User: How can a nanobody grip a site where oily aromatic side chains sit beside acidic ones that favor water? The target is a toxin from Alphaproteobacteria, possibly a single domain.

Target: MDAFFGDFEWDSRKSEANLEKHGISFMDVLELFEAPYVTISSDRPTEVRWLAVGEVAGRVVAVVYTERSGRKRLISARMARSYEREAYYAHIGEAR

Starting nanobody: EVQLVESGGGLVQPGGSLRLSCAASGRTDSLQVLGWFRQAPGKGRELVASIAASNDKKYYPDSVEGRFTISRDNAKRMVYLQMNSLRAEDTAVYYCAAHEKISYDRSRFYWGQGTQVTVSS

Predicted starting complex, target first:
Amino acid sequence: MDAFFGDFEWDSRKSEANLEKHGISFMDVLELFEAPYVTISSDRPTEVRWLAVGEVAGRVVAVVYTERSGRKRLISARMARSYEREAYYAHIGEAR
Amino acid sequence: EVQLVESGGGLVQPGGSLRLSCAASGRTDSLQVLGWFRQAPGKGRELVASIAASNDKKYYPDSVEGRFTISRDNAKRMVYLQMNSLRAEDTAVYYCAAHEKISYDRSRFYWGQGTQVTVSS
């Protein structure tokens, strides 16, 4: 079942699964979009996807989302890999 | 900038009803959505209702569909959650929340302090 809040949407069951697998619900993910973050294209053959890398509760998290009807649809979230964290830290240094 | 203050929580028996209120103050004109989240002890916070500022489109998860109703009064800057047919699993702290879009890649979320709802015999 889809959840909608402002410019964000997600599948509630996938959010629960993501929380169980990675310790991060898509509700937790909303915090990432309140501060500077870096966006990387993460396209698939059948759809345009983005990878947003930013902070959630003091941890650097990577979030996959796509755009649907003007909203960011959250697809998955996990702890960022080392090269993703490095890109993020470089980005926030430029944003200062 | 935006402050949200909840009220109306309390103790109620199963099958009972409560109406929660959320007063919004400050620069509320830019809010995209207002809604209600809840958090039971030891669980994550979950969305239970939202209402879009532009067209009053409403959302409810299956767990509360048909029992909870969100509404708002823009003149009074109030958002309400009518909760009917309450069950023990509805016991939680209920938070009013709002989303402001700063730019395409920047958001702001506002949260109230929460109001306790306890459903118990």
């Amino acid at each position: 079942m889809d959840a909608f809040f402002g410019d964000f949407e997600w599948d509630s069951r996938k959010s629960e699964a993501n929380l169980e697998k990675h310790g991060i619900s898509f509700m937790d993910v909303l915090e990432l979009f309140e501060a500077p973050y870096v966006t990387i294209s993460s396209d698939r053959p059948t759809e345009v996807r983005w990878l947003a890398v930013g902070e959630v509760a003091g941890r650097v998290v990577a979030v996959v989302y796509t755009e649907r009807s003007g909203r960011k649809r959250l697809i998955s979230a996990r702890m960022a890999r080392s090269y993703e964290r490095e890109a993020y830290y470089a980005h926030i240094g430029e944003a200062r | 900038e935006v402050q949200l203050v909840e009220s109306g929580g309390g103790l109620v028996q199963p099958g009972g009803s409560l109406r929660l209120s959320c007063a919004a103050s400050g620069r509320t004109d830019s809010l995209q959505v207002l809604g209600w989240f809840r958090q039971a002890p030891g669980k994550g916070r979950e969305l239970v209702a939202s209402i879009a500022a532009s067209n009053d489109k409403k959302y409810y998860p299956d767990s509360v569909e048909g029992r909870f109703t969100i509404s708002r009064d823009n003149a009074k800057r109030m958002v309400y959650l009518q909760m009917n047919s309450l069950r023990a699993e509805d016991t939680a702290v209920y938070y009013c929340a709002a989303h402001e879009k700063i730019s395409y890649d920047r958001s702001r979320f506002y949260w109230g302090q929460g109001t306790q709802v306890t459903v118990s015999s």

Advisor: It has to cover the oily surface while leaving polar groups with partners. The structures and binding effects described here all come from computation, not experiment. Numbering runs sequentially along each chain, not by an antibody scheme, and every replacement is in the nanobody.

User: In CDR3, Asp105 rests against the target's Tyr37 and hydrogen-bonds to it through its backbone. What's the likely effect of D105E?

Advisor: Likely no real change. Glutamate loses the packing but keeps the bond, which probably depends little on side-chain length.

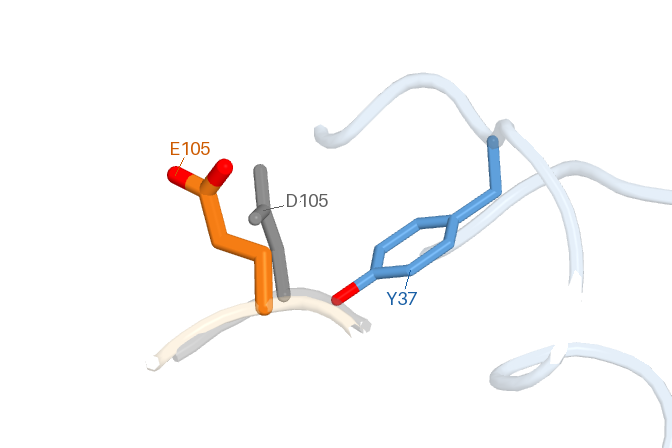
D105E beside the target's Tyr37, with the old side chain gray, the new one orange and target residues blue. In every panel, a dashed line is a polar contact in that particular model; the description keeps to bonds found in a majority of the models.

User: Val33 in CDR1 contacts the target's Phe5 and Gly6, and Arg106 in CDR3 its Glu34 and Ala35. Is the effect of V33Y/D105M/R106S on affinity positive, negative, or null?

Advisor: Strongly negative, by prediction. No reliable complex emerges, and the three replacements cannot be judged separately.

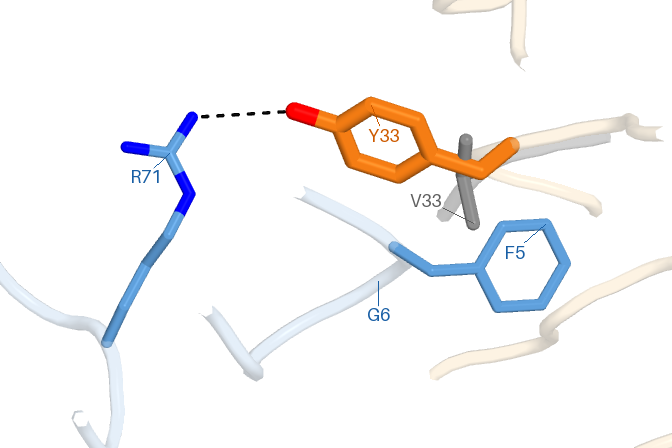
V33Y with the target's Phe5, Gly6 and Arg71.

User: Lys57 in CDR2 has no steady contact, while His99 in CDR3 lies along the target from Phe5 to Phe8. Does K57I/H99T/R106L hold on more tightly?

Advisor: Seemingly not; its predicted grip loosens sharply. Its placement is too uncertain to identify a cause.

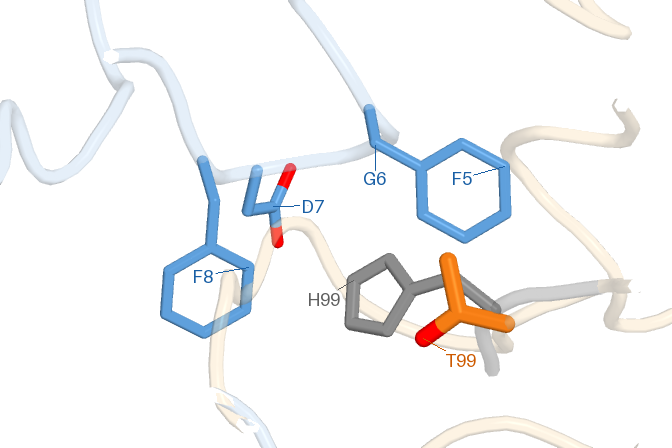
H99T laid onto the earlier design's pose, with target residues Phe5 to Phe8.

User: Phe109 in CDR3 nestles among the target's Phe5, Phe8, Leu30 and Glu34. Evaluate F109Y: better binder, worse binder, or equivalent?

Advisor: A much worse binder is predicted, with no dependable pose. The added hydroxyl may fit poorly in this largely oily pocket.

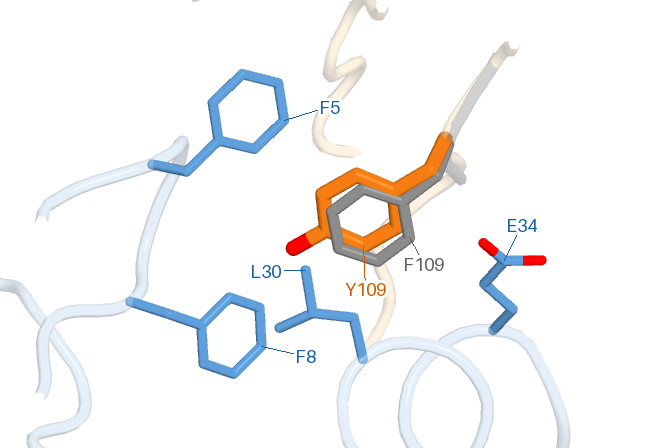
F109Y with the target's Phe5, Phe8, Leu30 and Glu34.

User: The neighboring Arg108 only grazes the target's Glu34. What's the likely effect of R108Y?

Advisor: Likely a large loss in binding, leaving the docking uncertain. So faint a contact doesn't explain it.

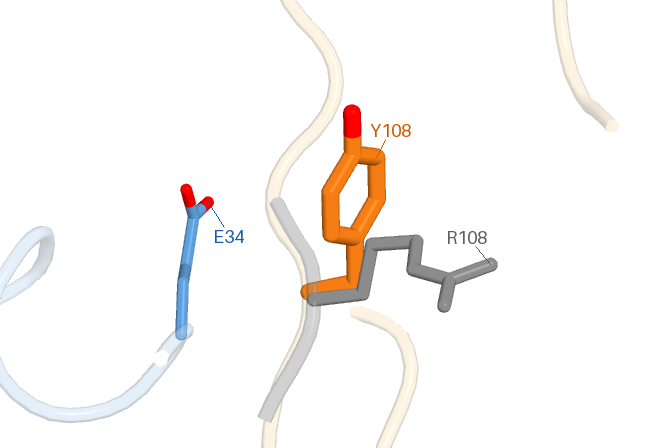
R108Y near the target's Glu34.

User: Ser107 in CDR3 touches the target's Phe8 and shares a backbone hydrogen bond with its Phe33. Which way does S107I move affinity?

Advisor: Steeply downward in the model, with no trustworthy pose. Isoleucine may be too bulky where the backbones meet.

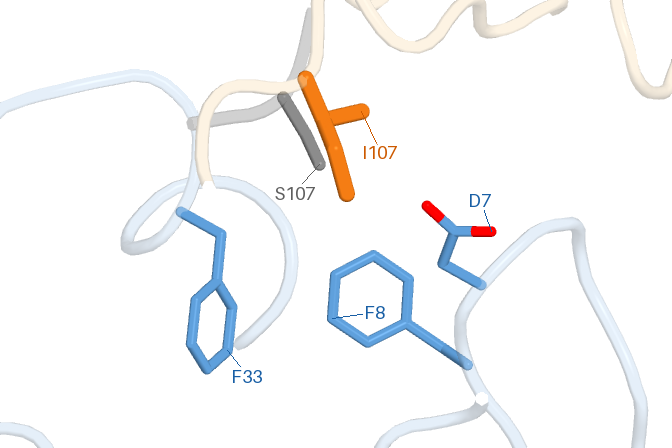
S107I with the target's Asp7, Phe8 and Phe33.

User: Tyr59 in CDR2 leans on the target's Asp2 and Ala3. Does Y59K hold on more tightly?

Advisor: Seemingly not; its predicted grip stays similar. Lysine touches the target's Phe4 instead, perhaps trading one modest contact for another. The starting design remains the running best.

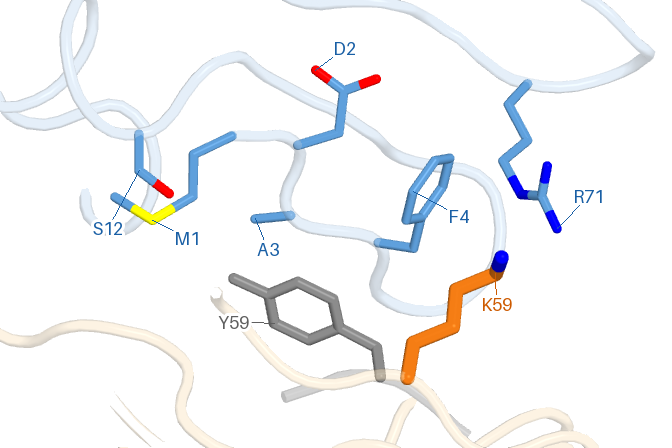
Y59K with the target's Met1 to Phe4, Ser12 and Arg71.

User: Lys101 in CDR3 packs against the target's Asp7 and forms a salt bridge with it. Is K101R better, worse, or equivalent?

Advisor: A better binder by prediction, and the new running best. Arginine keeps the salt bridge and adds no contact, though its flat, charged tip may pair better with the carboxylate.

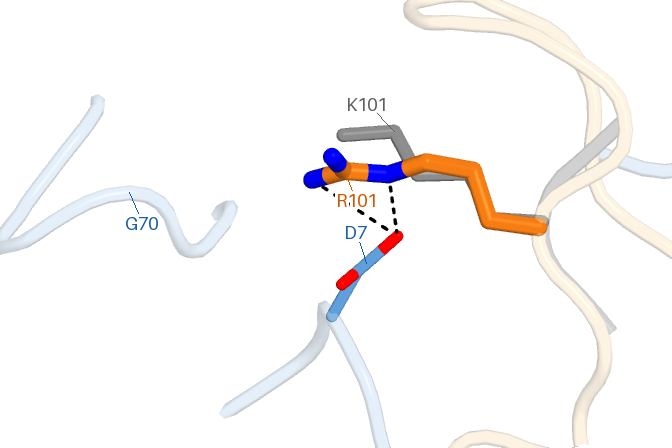
K101R with the target's Asp7 and Gly70.

User: Gly35 in CDR1 skims the target's Phe5, which Val33 and His99 also contact. What's the likely effect of V33F/G35Y/H99R?

Advisor: Likely a large loss in binding. No convincing complex forms; three larger side chains together may overcrowd that stretch.

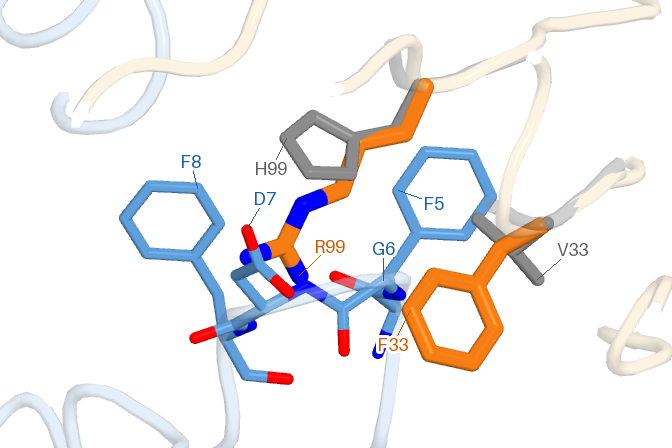
H99R and V33F laid onto the earlier design's pose, with target residues Phe5 to Phe8.

User: His99 still covers the target's Phe5 to Phe8. Is H99S positive, negative, or null?

Advisor: Positive in the prediction, so it joins K101R in the running best. Serine only brushes the target's Phe5 and Gly6, but the nanobody's Gln32, Leu47 and Arg106 now reach the target's Gly6, Trp10 and Pro36, respectively. Removing the ring may let the surfaces settle together.

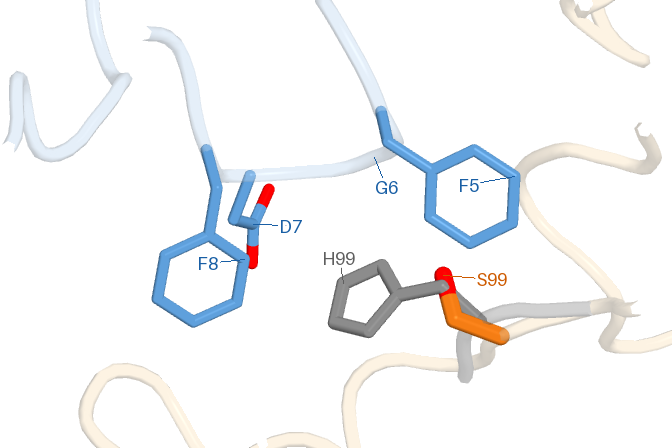
H99S with target residues Phe5 to Phe8.

User: Besides filling its pocket, Phe109 bonds through its backbone to the target's Glu34. Does F109N hold on more tightly?

Advisor: Seemingly not; its modelled grip is far looser. Asparagine adds a hydrogen bond to that glutamate but abandons the target's Phe5, Phe8 and Leu30. The bond apparently cannot repay the lost hydrophobic burial.

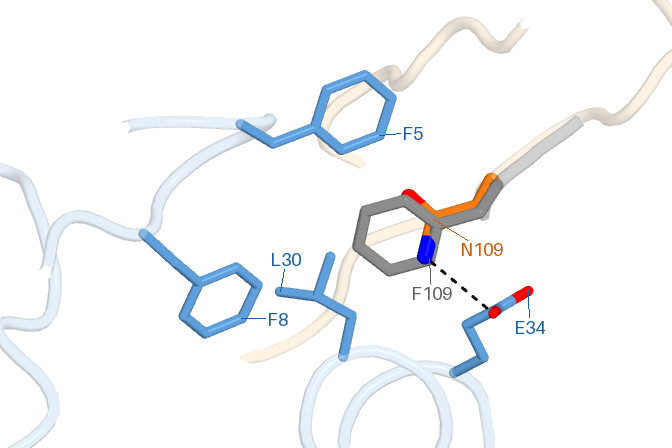
F109N with the target's Phe5, Phe8, Leu30 and Glu34.

User: Ala97, at the base of CDR3, just reaches the target's Phe5. How does A97L rate?

Advisor: A worse binder is expected. Leucine presses on that ring, but the nanobody's framework Phe37 loses contact with it, suggesting that leucine displaces a useful partner.

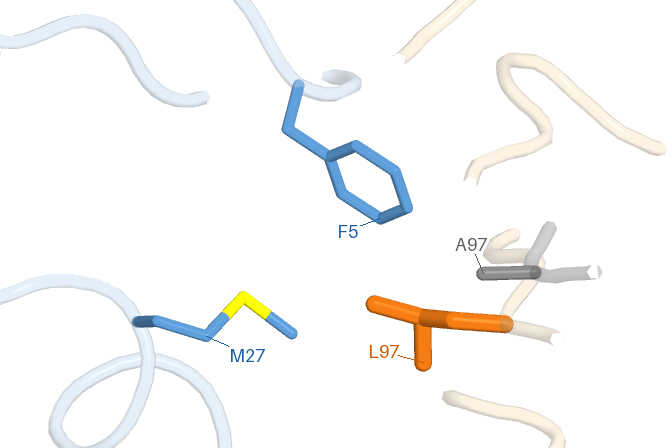
A97L with the target's Phe5 and Met27.

User: Back at Phe109, whose ring meets the target's Phe5 and Phe8, what's the likely effect of F109I?

Advisor: Likely a large loss in binding. Isoleucine still touches the target's Phe5, Leu30 and Glu34 but misses Phe8. With tyrosine and asparagine also faring badly, the pocket seems to want a flat, wholly nonpolar ring.

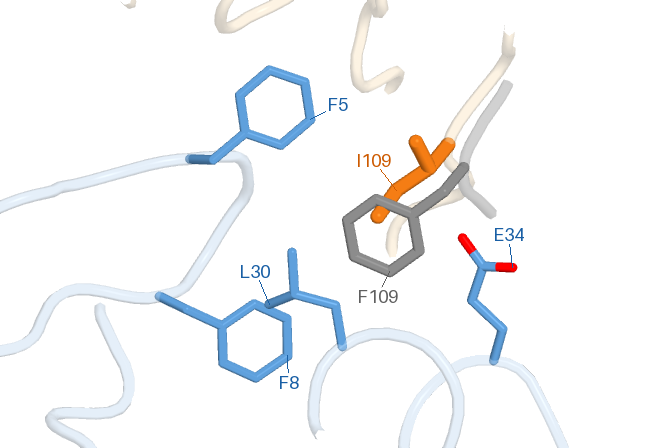
F109I with the target's Phe5, Phe8, Leu30 and Glu34.

User: Ser107 now keeps just its backbone bond to the target's Phe33. Is S107K positive, negative, or null?

Advisor: Predicted to be strongly negative, without a credible pose. Lysine, like isoleucine, may need more room than exists.

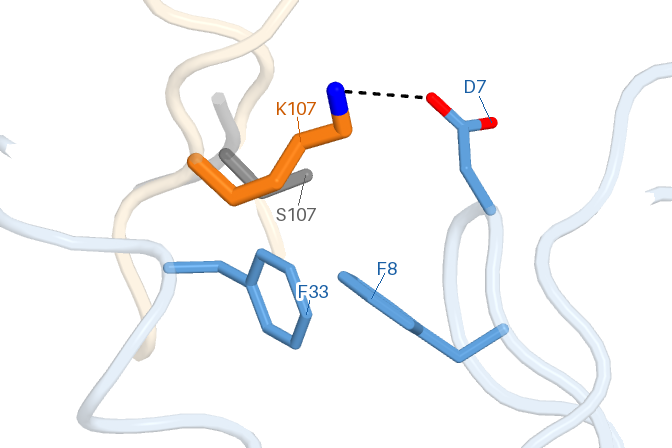
S107K with the target's Asp7, Phe8 and Phe33.

User: Leu34 in CDR1 and Ala97 lightly touch the target's Phe5, and Tyr104 in CDR3 grazes its Lys72. Does L34V/A97K/Y104V hold on more tightly?

Advisor: Seemingly not; its predicted grip loosens. Val34 stays marginal and Val104 makes a backbone bond to the target's Lys72. Lys97 meets the target's Phe5 as the nanobody's Leu47 and Ser50 leave it. That echoes A97L, though no single replacement can be blamed.

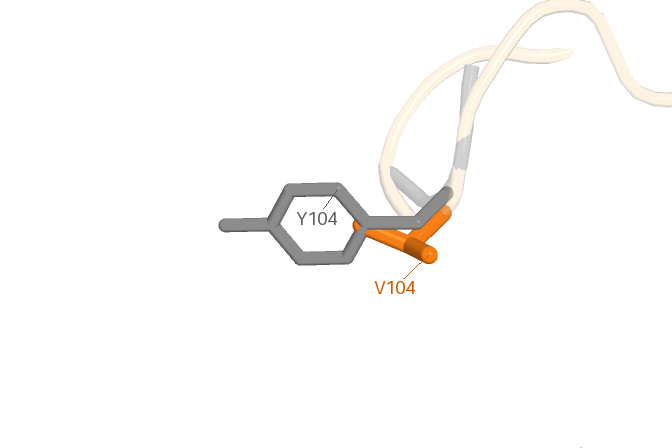
Y104V, with no target residue close enough to draw.

User: Arg106 hydrogen-bonds to the backbone of the target's Glu34 and lies across its Ala35 and Pro36. Evaluate R106H: better, worse, or equivalent?

Advisor: A worse binder, as modelled. Histidine touches only the glutamate, probably lacking the reach to span that loop.

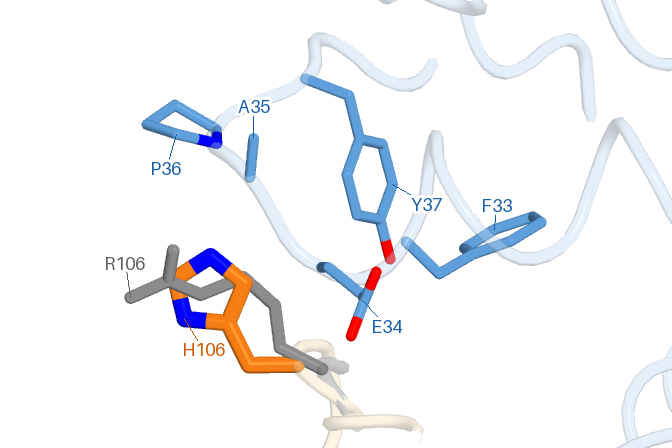
R106H with target residues Phe33 to Tyr37.

User: What's the likely effect of S107L, at the backbone link to the target's Phe33?

Advisor: Likely a large loss in binding. Leucine keeps the link and contacts the target's Gly6, Asp7 and Phe8, but the nanobody's Gln32, Leu47 and Ser50 lose contacts. Its bulk may wedge the interface out of place.

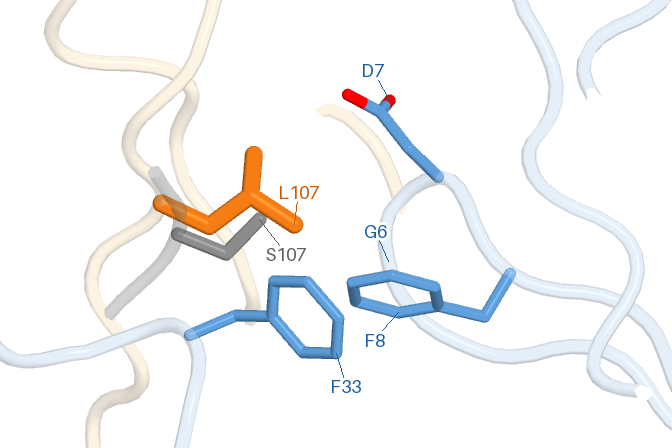
S107L with the target's Gly6, Asp7, Phe8 and Phe33.

User: Val33 rests on the target's Phe5 and Gly6, Leu34 skims its Phe5, and Ser107 bonds to its Phe33. Is V33G/L34Y/S107T positive, negative, or null?

Advisor: Predicted positive, and all three enter the running best. Thr107 keeps the backbone bond and touches the target's Phe8, perhaps being small enough to fit. Gly33 and Tyr34 make little contact, while the nanobody's Ser50 and Ala52 now pack against the target's Phe4. The credit cannot be divided among the replacements.

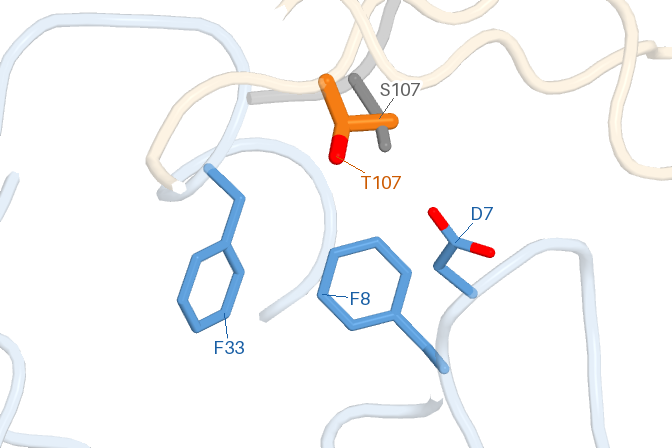
S107T with the target's Asp7, Phe8 and Phe33.

User: Which design comes out ahead, and what does this target want?

Advisor: The best carries V33G/L34Y/H99S/K101R/S107T. Its modelled interface is confident, and it is predicted to bind far better than the starting nanobody.

Final nanobody: EVQLVESGGGLVQPGGSLRLSCAASGRTDSLQGYGWFRQAPGKGRELVASIAASNDKKYYPDSVEGRFTISRDNAKRMVYLQMNSLRAEDTAVYYCAASERISYDRTRFYWGQGTQVTVSS

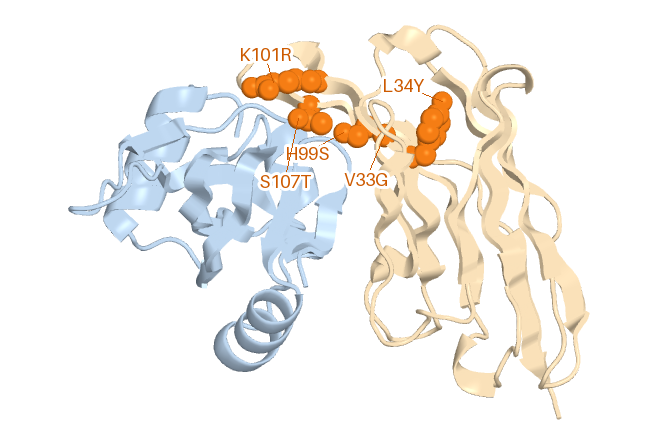
The whole final complex, with the target pale blue, the nanobody pale orange and changed side chains as orange spheres.

The predictions favor phenylalanine at nanobody position 109, in the pocket formed by the target's Phe5, Phe8 and Leu30, with the nanobody's Phe37 also against that Phe5. They favor arginine at 101 for the target's Asp7, arginine at 106 across its Glu34 to Pro36, and keeping Arg108 for reasons that remain unclear.

Small side chains look best at nanobody positions 97, 99 and 107: alanine, serine, and serine or threonine, respectively. Positions 59 and 105 tolerate the single replacements tried. The predictions argue against bulk at 97 or 107 and any of the tested substitutes for Phe109, even when a new side chain makes extra contacts.